Designing a nanobody against a polyketide cyclase

The target was a polyketide cyclase from the bacterial family Intrasporangiaceae, or possibly one domain of it. The binding site lay mostly across its beta strands, with contributions from loops and a helical stretch.

Target sequence: MFTLTRESALPPAELWQRLAALGDHADSVPLTTTIADPGAPAPGWRFTARTALGPLRFDDSMFVEEWEPPRRWRVRKTGFLKGWAEAVVTPTAGGSRLTWTEELWFELPGLTGVTRRVGDVLGPLIFGPVVNRLARADR

Starting nanobody sequence: EVQLVESGGGQVETGGSLRLSCQASGSEWRGMTQAWFRQRPGKEREFVATITIWYSPQTYGSSVKGRFTISRDNAKSTVYLQMNSLKPEDTAVYYCYAITQDYESWGQGTQVTVSS

The two are predicted to dock like this:
């Protein structure tokens, strides 16, 4: 697993509002849209980040495990890409702190452990820009 | 598509134990992520536990960690929830949940009642 921590000048409630908009997190990912259940996020609420190039399609399907506004959520990845992600908001003297923790793997017999280790190395590079955008106060 | 049948609910005293079972039937049992959720009286649904089929990191909600254990018997297509050290606040309807890329399924729920 990997952890990304970012300090933010945003008040904790404002950072939480950005994190709670689960459908918007893929805005910085090329060719990717979000497909979501109706209503607001809650335990069992599903969403999918769909990346498509012509007939080629990759779905990162998830459901909400835990929903603890205004400070924390946790989602479970259930498609071919397995794993989980957790976001925690902590108040600080300068605003707030975003702690993003994630673990990823593919369901490949004999190779699941290897893909998990690759996710630990590449995950920060892929999710770093997403977490940075969520934490930035200048928007 | 998968059908889920829960069993093992009932009434138990504080400090007691129960084991819930969730038997899956249908096409793609082996590729599923399975979980337990519960709904306590007057509360919204909450997460209890998750298990995955090929990599076995069990995950637990904070209120049940250390007391509940999720497990799977692939030969029987069954997921279990062992509930130990039960408290009155564990009183809820417990739902089995299964999901793949294309499908999700909920069980009908089983009542657990923990008496003082």
């Amino acid at each position: 697993m990997f952890t990304l921590t970012r300090e933010s000048a945003l008040p904790p409630a404002e950072l939480w509002q950005r994190l709670a908009a689960l459908g918007d997190h893929a805005d910085s990912v090329p060719l990717t849209t979000t497909i979501a259940d109706p209503g607001a996020p809650a335990p069992g609420w599903r969403f999918t980040a769909r990346t498509a190039l012509g007939p080629l399609r990759f779905d990162d399907s998830m459901f909400v495990e835990e929903w603890e506004p205004p400070r924390r959520w946790r989602v479970r990845k259930t498609g071919f890409l397995k794993g989980w992600a957790e976001a925690v908001v902590t108040p600080t003297a300068g605003g707030s702190r975003l702690t993003w923790t994630e673990e990823l793997w593919f369901e490949l017999p004999g190779l699941t452990g290897v893909t998990r280790r690759v996710g630990d190395v590449l995950g920060p590079l892929i999710f770093g820009p997403v977490v940075n955008r969520l934490a930035r106060a200048d928007r | 598509e998968v059908q889920l049948v829960e069993s093992g609910g009932g009434q138990v005293e504080t400090g007691g134990s129960l084991r819930l079972s969730c038997q899956a039937s249908g096409s793609e049992w082996r590729g599923m992520t399975q979980a337990w959720f519960r709904q306590r009286p007057g509360k919204e649904r909450e997460f209890v536990a998750t298990i995955t089929i090929w990599y076995s990191p069990q995950t637990y909600g904070s209120s049940v960690k250390g007391r509940f254990t999720i497990s799977r018997d692939n030969a029987k297509s069954t997921v279990y929830l062992q509930m130990n050290s039960l408290k009155p606040e564990d009183t809820a309807v417990y739902y089995c949940y299964a999901i793949t890329q294309d499908y999700e399924s909920w069980g009908q729920g089983t009542q657990v009642t923990v008496s003082s």

Numbering runs sequentially along each chain, without an antibody scheme. The target's site mixed aromatic residues (F63, W105) with basic ones (R46, R76, R116) and acidic ones (E65, E66, E107). The nanobody met it with its binding loops, CDR1 to CDR3, and part of its framework. All structures and binding outcomes here were predicted by computation, and none was measured. At each step, a script altered the best design so far, and the variant was compared with that design. Only improvements were carried forward.

1. P57W put a tryptophan in the binder's CDR2, where proline had rested against target W105. Predicted affinity following the change fell sharply relative to the starting design. The variant could not be placed reliably on the target. The large indole may not have fitted beside W105, or the loop may have needed proline's rigidity.

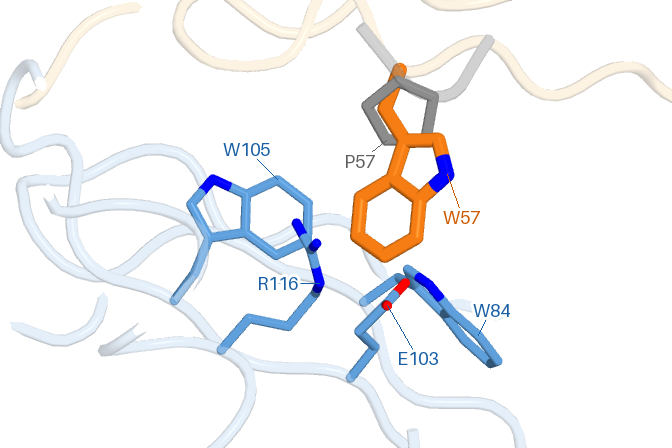
P57W laid onto the earlier design's pose, with the old side chain in gray, the new one in orange and target W84, E103, W105 and R116 in blue. Each close-up shows one of several predicted models, with close polar atoms joined by dashes; only those that persist from model to model count as bonds in the text.

2. W54Y and T59E came together in CDR2, where W54 had grazed target E107 and T59 had hydrogen-bonded to target R76. The consequence was much weaker predicted binding, with no dependable model of the complex. A glutamate near target E65 and E66 could have been repelled, but the effects of the two changes could not be separated.

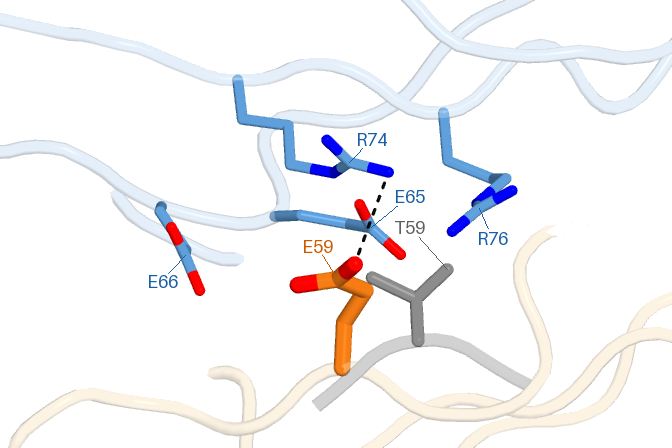
T59E with target E65, E66, R74 and R76.

3. E104N replaced a CDR3 glutamate, which had formed a salt bridge with target R46, with a shorter, neutral amide. Once it was in place, the binder was predicted to bind more tightly, and the change was kept. N104 still lay against R46, without the salt bridge. Binder Y97 and W106 gained contact with target G44, Y97 also hydrogen-bonding to its backbone, while binder R45 lost its bond to the backbone of target P43. Exposed salt bridges often contribute little, so a better fit around G44 may have outweighed the losses.

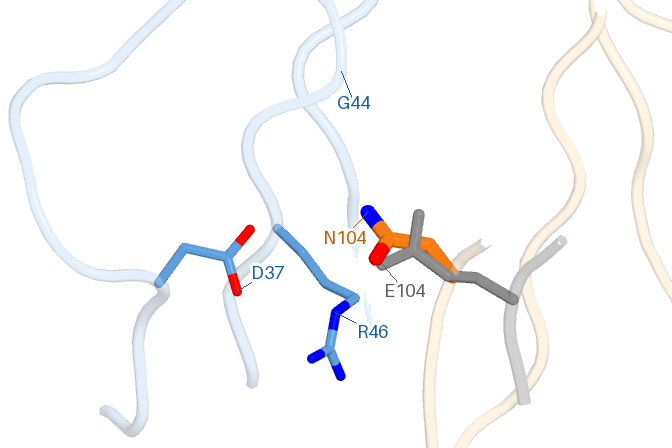
E104N with target D37, G44 and R46.

4. T59P in CDR2 was paired with Y97R in CDR3. T59 had by now been hydrogen-bonding to target E65 and R76, while Y97 had touched target F63 and bonded to the G44 backbone. Computed affinity dropped steeply, and no trustworthy pose emerged. Proline lacks threonine's hydroxyl and arginine lacks tyrosine's ring, so either loss could have been responsible.

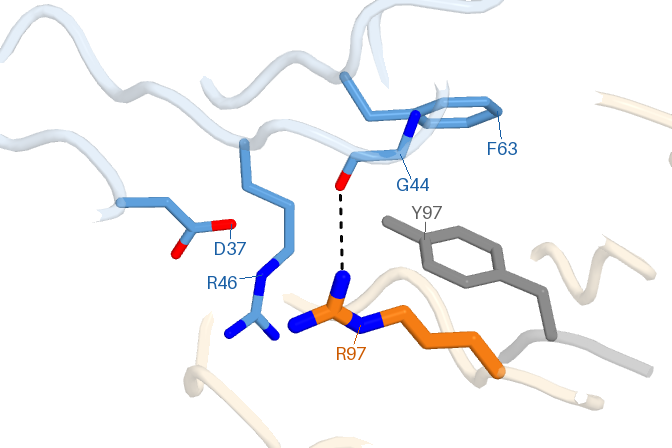
Y97R with target D37, G44, R46 and F63.

5. Y55V and D102T altered CDR2 and CDR3. Y55 had leaned on target E107 and P109, with its backbone hydrogen-bonded to E107, and D102 had only skimmed target R46. The result was weaker predicted binding. V55 made faint contact with target E107 and T112, and T102 stayed at the edge of R46. The lost contacts at position 55 were a plausible cause, though neither change was tried alone.

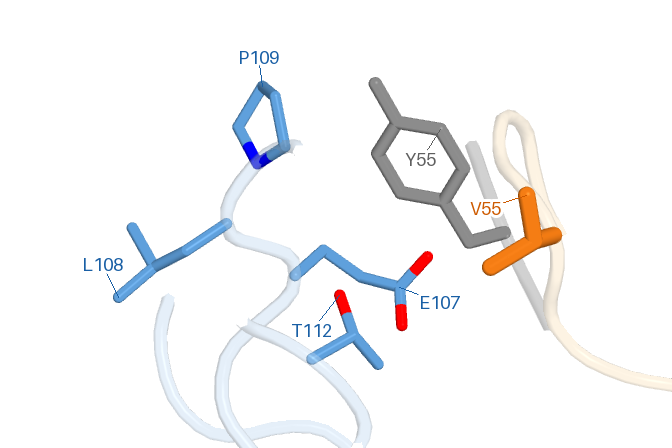
Y55V with target E107, L108, P109 and T112.

6. Q101R lengthened a CDR3 residue that had lightly touched target R46, S61, G79 and F80. With arginine there, the binder was predicted to hold the target far more loosely. R101 did settle against F80, so the contacts alone did not explain the drop. Bringing a positive charge near target R46 may have been costly.

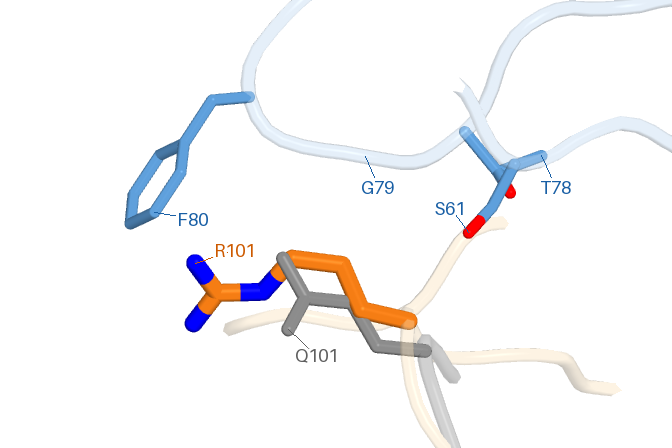
Q101R with target S61, T78, G79 and F80.

7. Y55D put an aspartate in place of the CDR2 tyrosine that lay against target E107 and P109. Modelled affinity fell far below that of the best design so far. D55 scarcely reached E107, and the backbone hydrogen bond was gone. Repulsion between the two carboxylates was a likely reason.

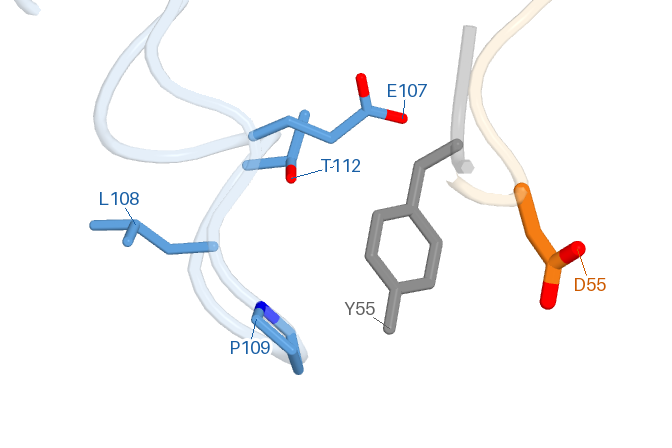
Y55D with target E107, L108, P109 and T112.

8. I99D introduced a charge in CDR3, where isoleucine had sat among target R46, F63 and T78. The consequence was stronger predicted binding, and the change joined E104N. D99 retained those neighbours, adding a salt bridge to R46 and a hydrogen bond to T78. The backbones of binder T100 and Q101 gained bonds to target R46 and S61, respectively, although binder Y55 lost its packing on target E107, and binder Y97 let go of target G44. Aspartate probably suited this partly polar spot because it could pair with groups that isoleucine merely covered.

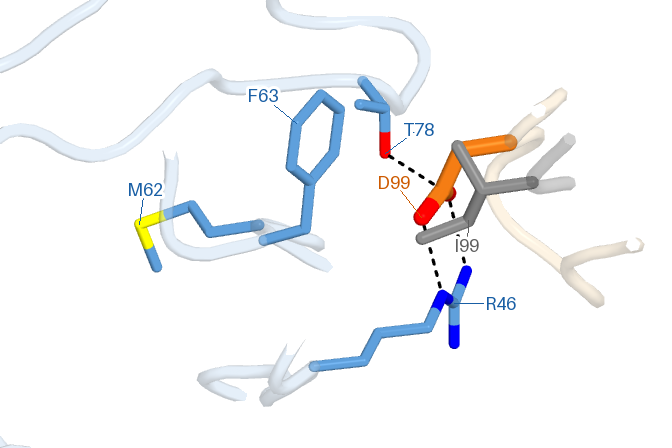
I99D with target R46, M62, F63 and T78.

9. D102N and Y103H changed adjacent CDR3 residues, each of which had just brushed target R46. With both in place, the binder was predicted to bind about as before, and neither was kept. The new side chains were equally peripheral, which suggested that little depended on them.

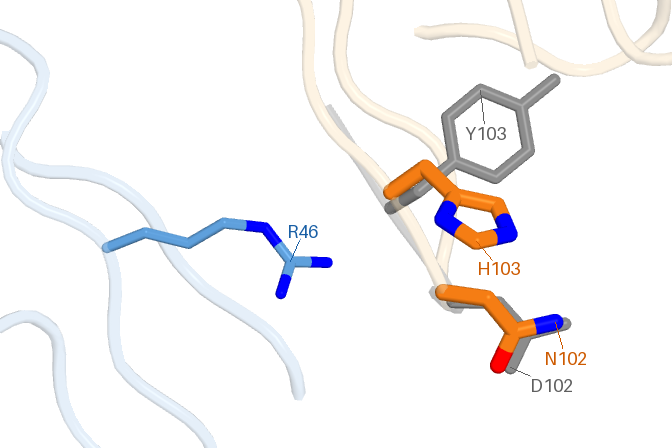
D102N and Y103H with target R46.

10. T100S removed a methyl group from a CDR3 residue whose backbone hydrogen-bonded to target R46. Predicted affinity was essentially maintained, so the best design so far stood. S100 made the same bond, although binder D99 lost some packing against R46. A bond made by the main chain presumably had little need of the methyl.

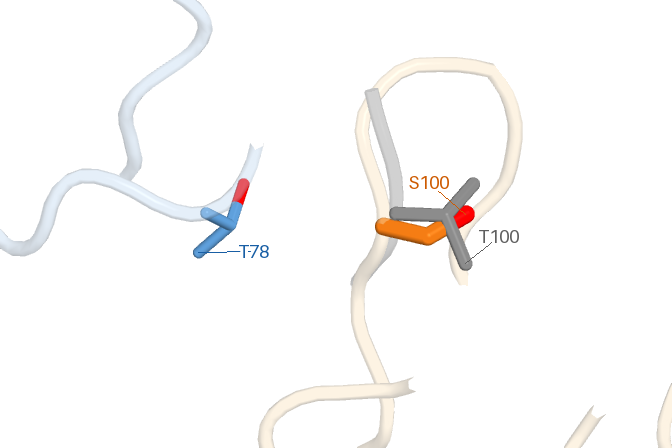
T100S with target T78.

11. Y55T shortened the CDR2 tyrosine, which in the current model lay against target T112 and R116 and hydrogen-bonded to R116. The outcome was roughly preserved binding in the prediction, and tyrosine stayed. T55 hydrogen-bonded to target E107 instead, perhaps making up for the contacts it gave away.

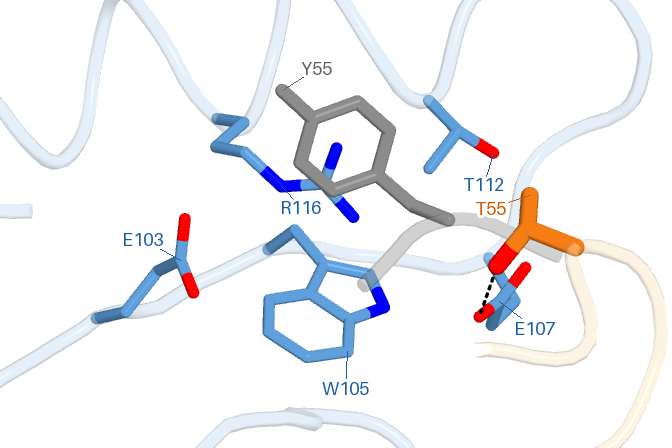
Y55T with target E103, W105, E107, T112 and R116.

12. W54G was combined with T100S. In CDR2, W54 had rested on target E107, while in CDR3 the T100 backbone had bonded to target R46. Once both changes were made, the binder was predicted to bind more tightly, and both were carried forward. G54 only grazed target T112, and S100 retained the backbone bond. Binder I53 now met target E107, and binder T33 reached target F63. Since T100S alone had been neutral, the gain probably came from W54G, which may have given CDR2 the room or flexibility to settle better.

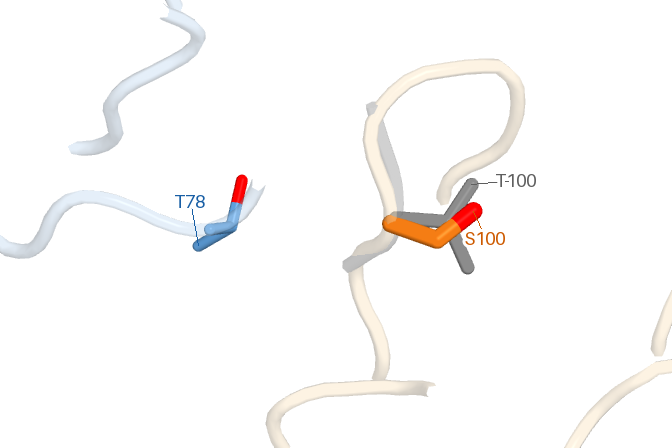
T100S, one of this step's changes, with target T78.

13. Y97W enlarged the CDR3 ring that sat against target F63. Computed affinity decreased greatly. Yet W97 touched target G44, R46 and F63 and hydrogen-bonded to the G44 backbone, and binder T50 and Y55 gained contacts too. Meanwhile, binder T33 lost target F63 and R76, and binder R45 lost its bond to target P43, which had re-formed by this point. The larger ring may have shifted the whole interface, but the contacts gave no clear explanation.

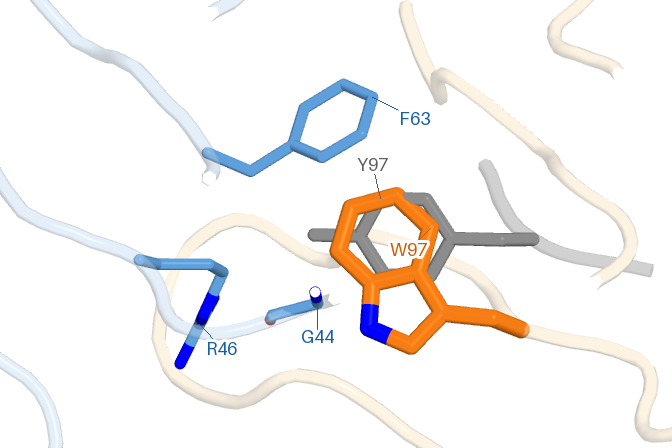
Y97W with target G44, R46 and F63.

14. S56T added a methyl group to a CDR2 serine lying against target W105. The effect on predicted binding was negligible, and the change was left behind. T56 stayed on W105 and hydrogen-bonded to target E103, while binder T33 lost touch with target R76. The gain and the loss may have cancelled.

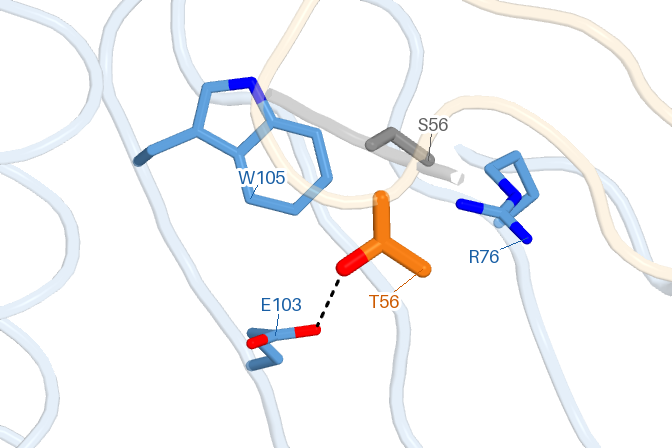
S56T with target R76, E103 and W105.

15. T33W and Q101Y placed aromatic rings in CDR1 and CDR3. T33 had nestled among target F63, R76 and T78, while Q101 had touched target D59 and G79 and bonded through its backbone to target R46. With this pair, the binder was expected to bind much more loosely. Its position on the target became uncertain. Crowding seemed likely, though either ring could have caused it.

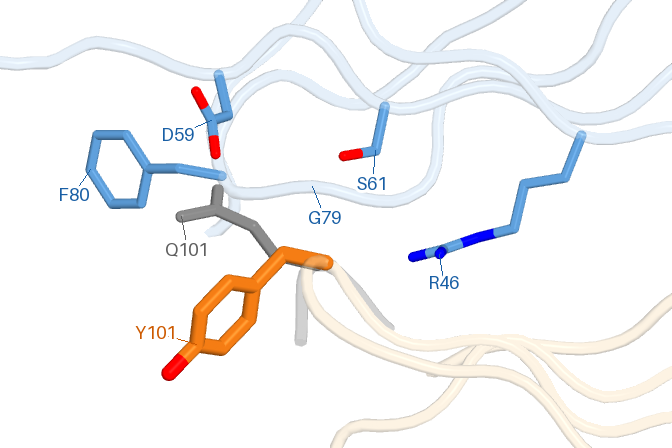
Q101Y with target R46, D59, S61, G79 and F80.

16. T33L and I53Y enlarged the CDR1 residue facing target F63, R76 and T78 and the CDR2 residue resting on target E107. Predicted affinity declined sharply. L33 had the same partners as threonine, but Y53 hardly reached E107. Binder T50 lost its packing on R76, while the backbone of binder Y55 gained a bond to E107. Extra bulk at either position may have disturbed the fit, although these modest shifts did not account for so large a loss.

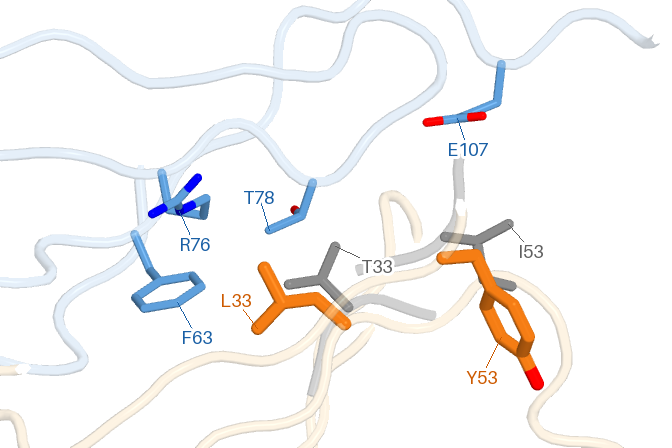
T33L and I53Y with target F63, R76, T78 and E107.

17. D99Y and N104S changed CDR3 residues that both touched target R46. D99 had supplied the salt bridge, along with contact to target F63 and a hydrogen bond to target T78. The consequence was greatly weakened binding in the prediction, with no reliable pose. Losing the aspartate would fit the lesson of step 8, but N104S could also have contributed.

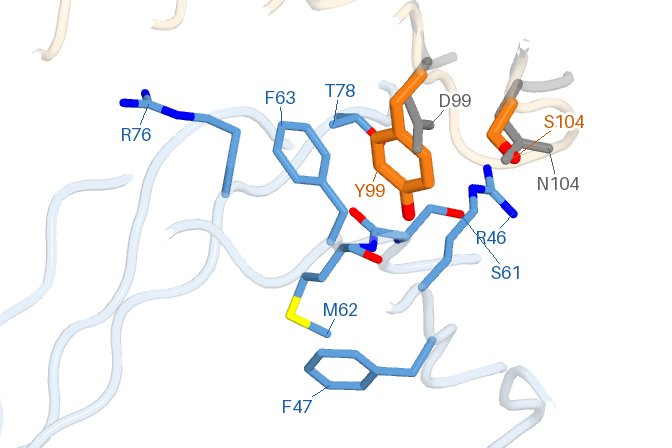
D99Y and N104S laid onto the earlier design's pose, with target R46, S61, F63, R76 and T78.

18. Y55N and Y103H replaced tyrosines in CDR2 and CDR3. Y55 had been lying against target W105, T112 and R116, while Y103 had skimmed target R46. Once both were swapped, the binder was predicted to bind much as before, and neither was kept. N55 made only glancing contact with target E107 and R116, and H103 remained marginal. The ring at position 55 apparently contributed less than its contacts implied.

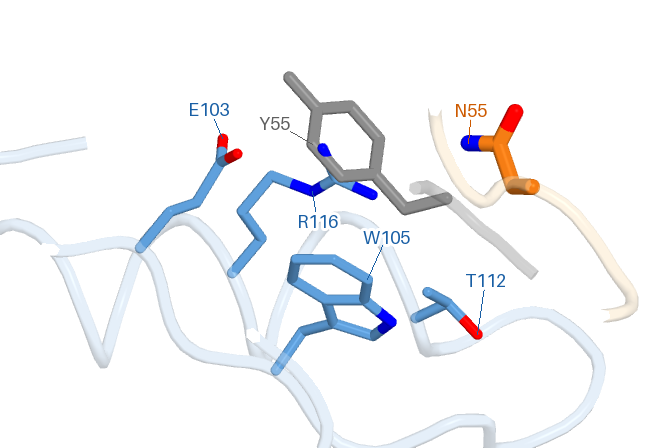
Y55N with target E103, W105, T112 and R116.

The best design overall came from step 12 and carried W54G, I99D, T100S and E104N. It was predicted to bind far better than the starting nanobody, and its interface was modelled with confidence.

Final sequence: EVQLVESGGGQVETGGSLRLSCQASGSEWRGMTQAWFRQRPGKEREFVATITIGYSPQTYGSSVKGRFTISRDNAKSTVYLQMNSLKPEDTAVYYCYADSQDYNSWGQGTQVTVSS

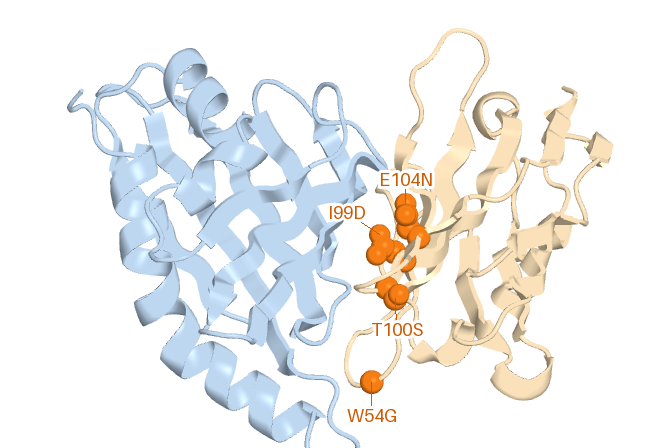
The whole final complex, with the target in pale blue, the binder in pale orange and the side chains that differ from the start as orange spheres.

Taken together, the predictions favored a binder whose CDR3 met target R46, F63 and T78 with compact, polar side chains. Aspartate at binder position 99 supplied a salt bridge and a hydrogen bond, whereas neutral asparagine did better than glutamate at 104, so the placement of the charge seemed to matter. Position 100 bonded through its backbone and accepted serine or threonine. At 97, tyrosine was preferred to tryptophan against target F63.

Around that centre, the favored design had threonines at binder positions 33, 50 and 59, all facing target R76, with T50 also hydrogen-bonding to target E65. Its framework residues F37, R45 and W106 covered the target's P43 and G44 region, and binder F47 lay on target E65 and E66, though these and T50 were never varied. In CDR2, the predictions favored glycine at 54 and proline at 57. Position 55 accepted tyrosine, threonine or asparagine in the later designs, and the peripheral CDR3 positions 102 and 103 tolerated conservative changes.

The predictions argued against aspartate at binder position 55, near target E107, against arginine at 101, near target R46, and against tryptophan at 57 or 97. Enlarging binder T33 or I53 and replacing T59 or D99 also looked risky, though that evidence came only from paired changes. No step that enlarged a side chain improved predicted binding, even when it added contacts.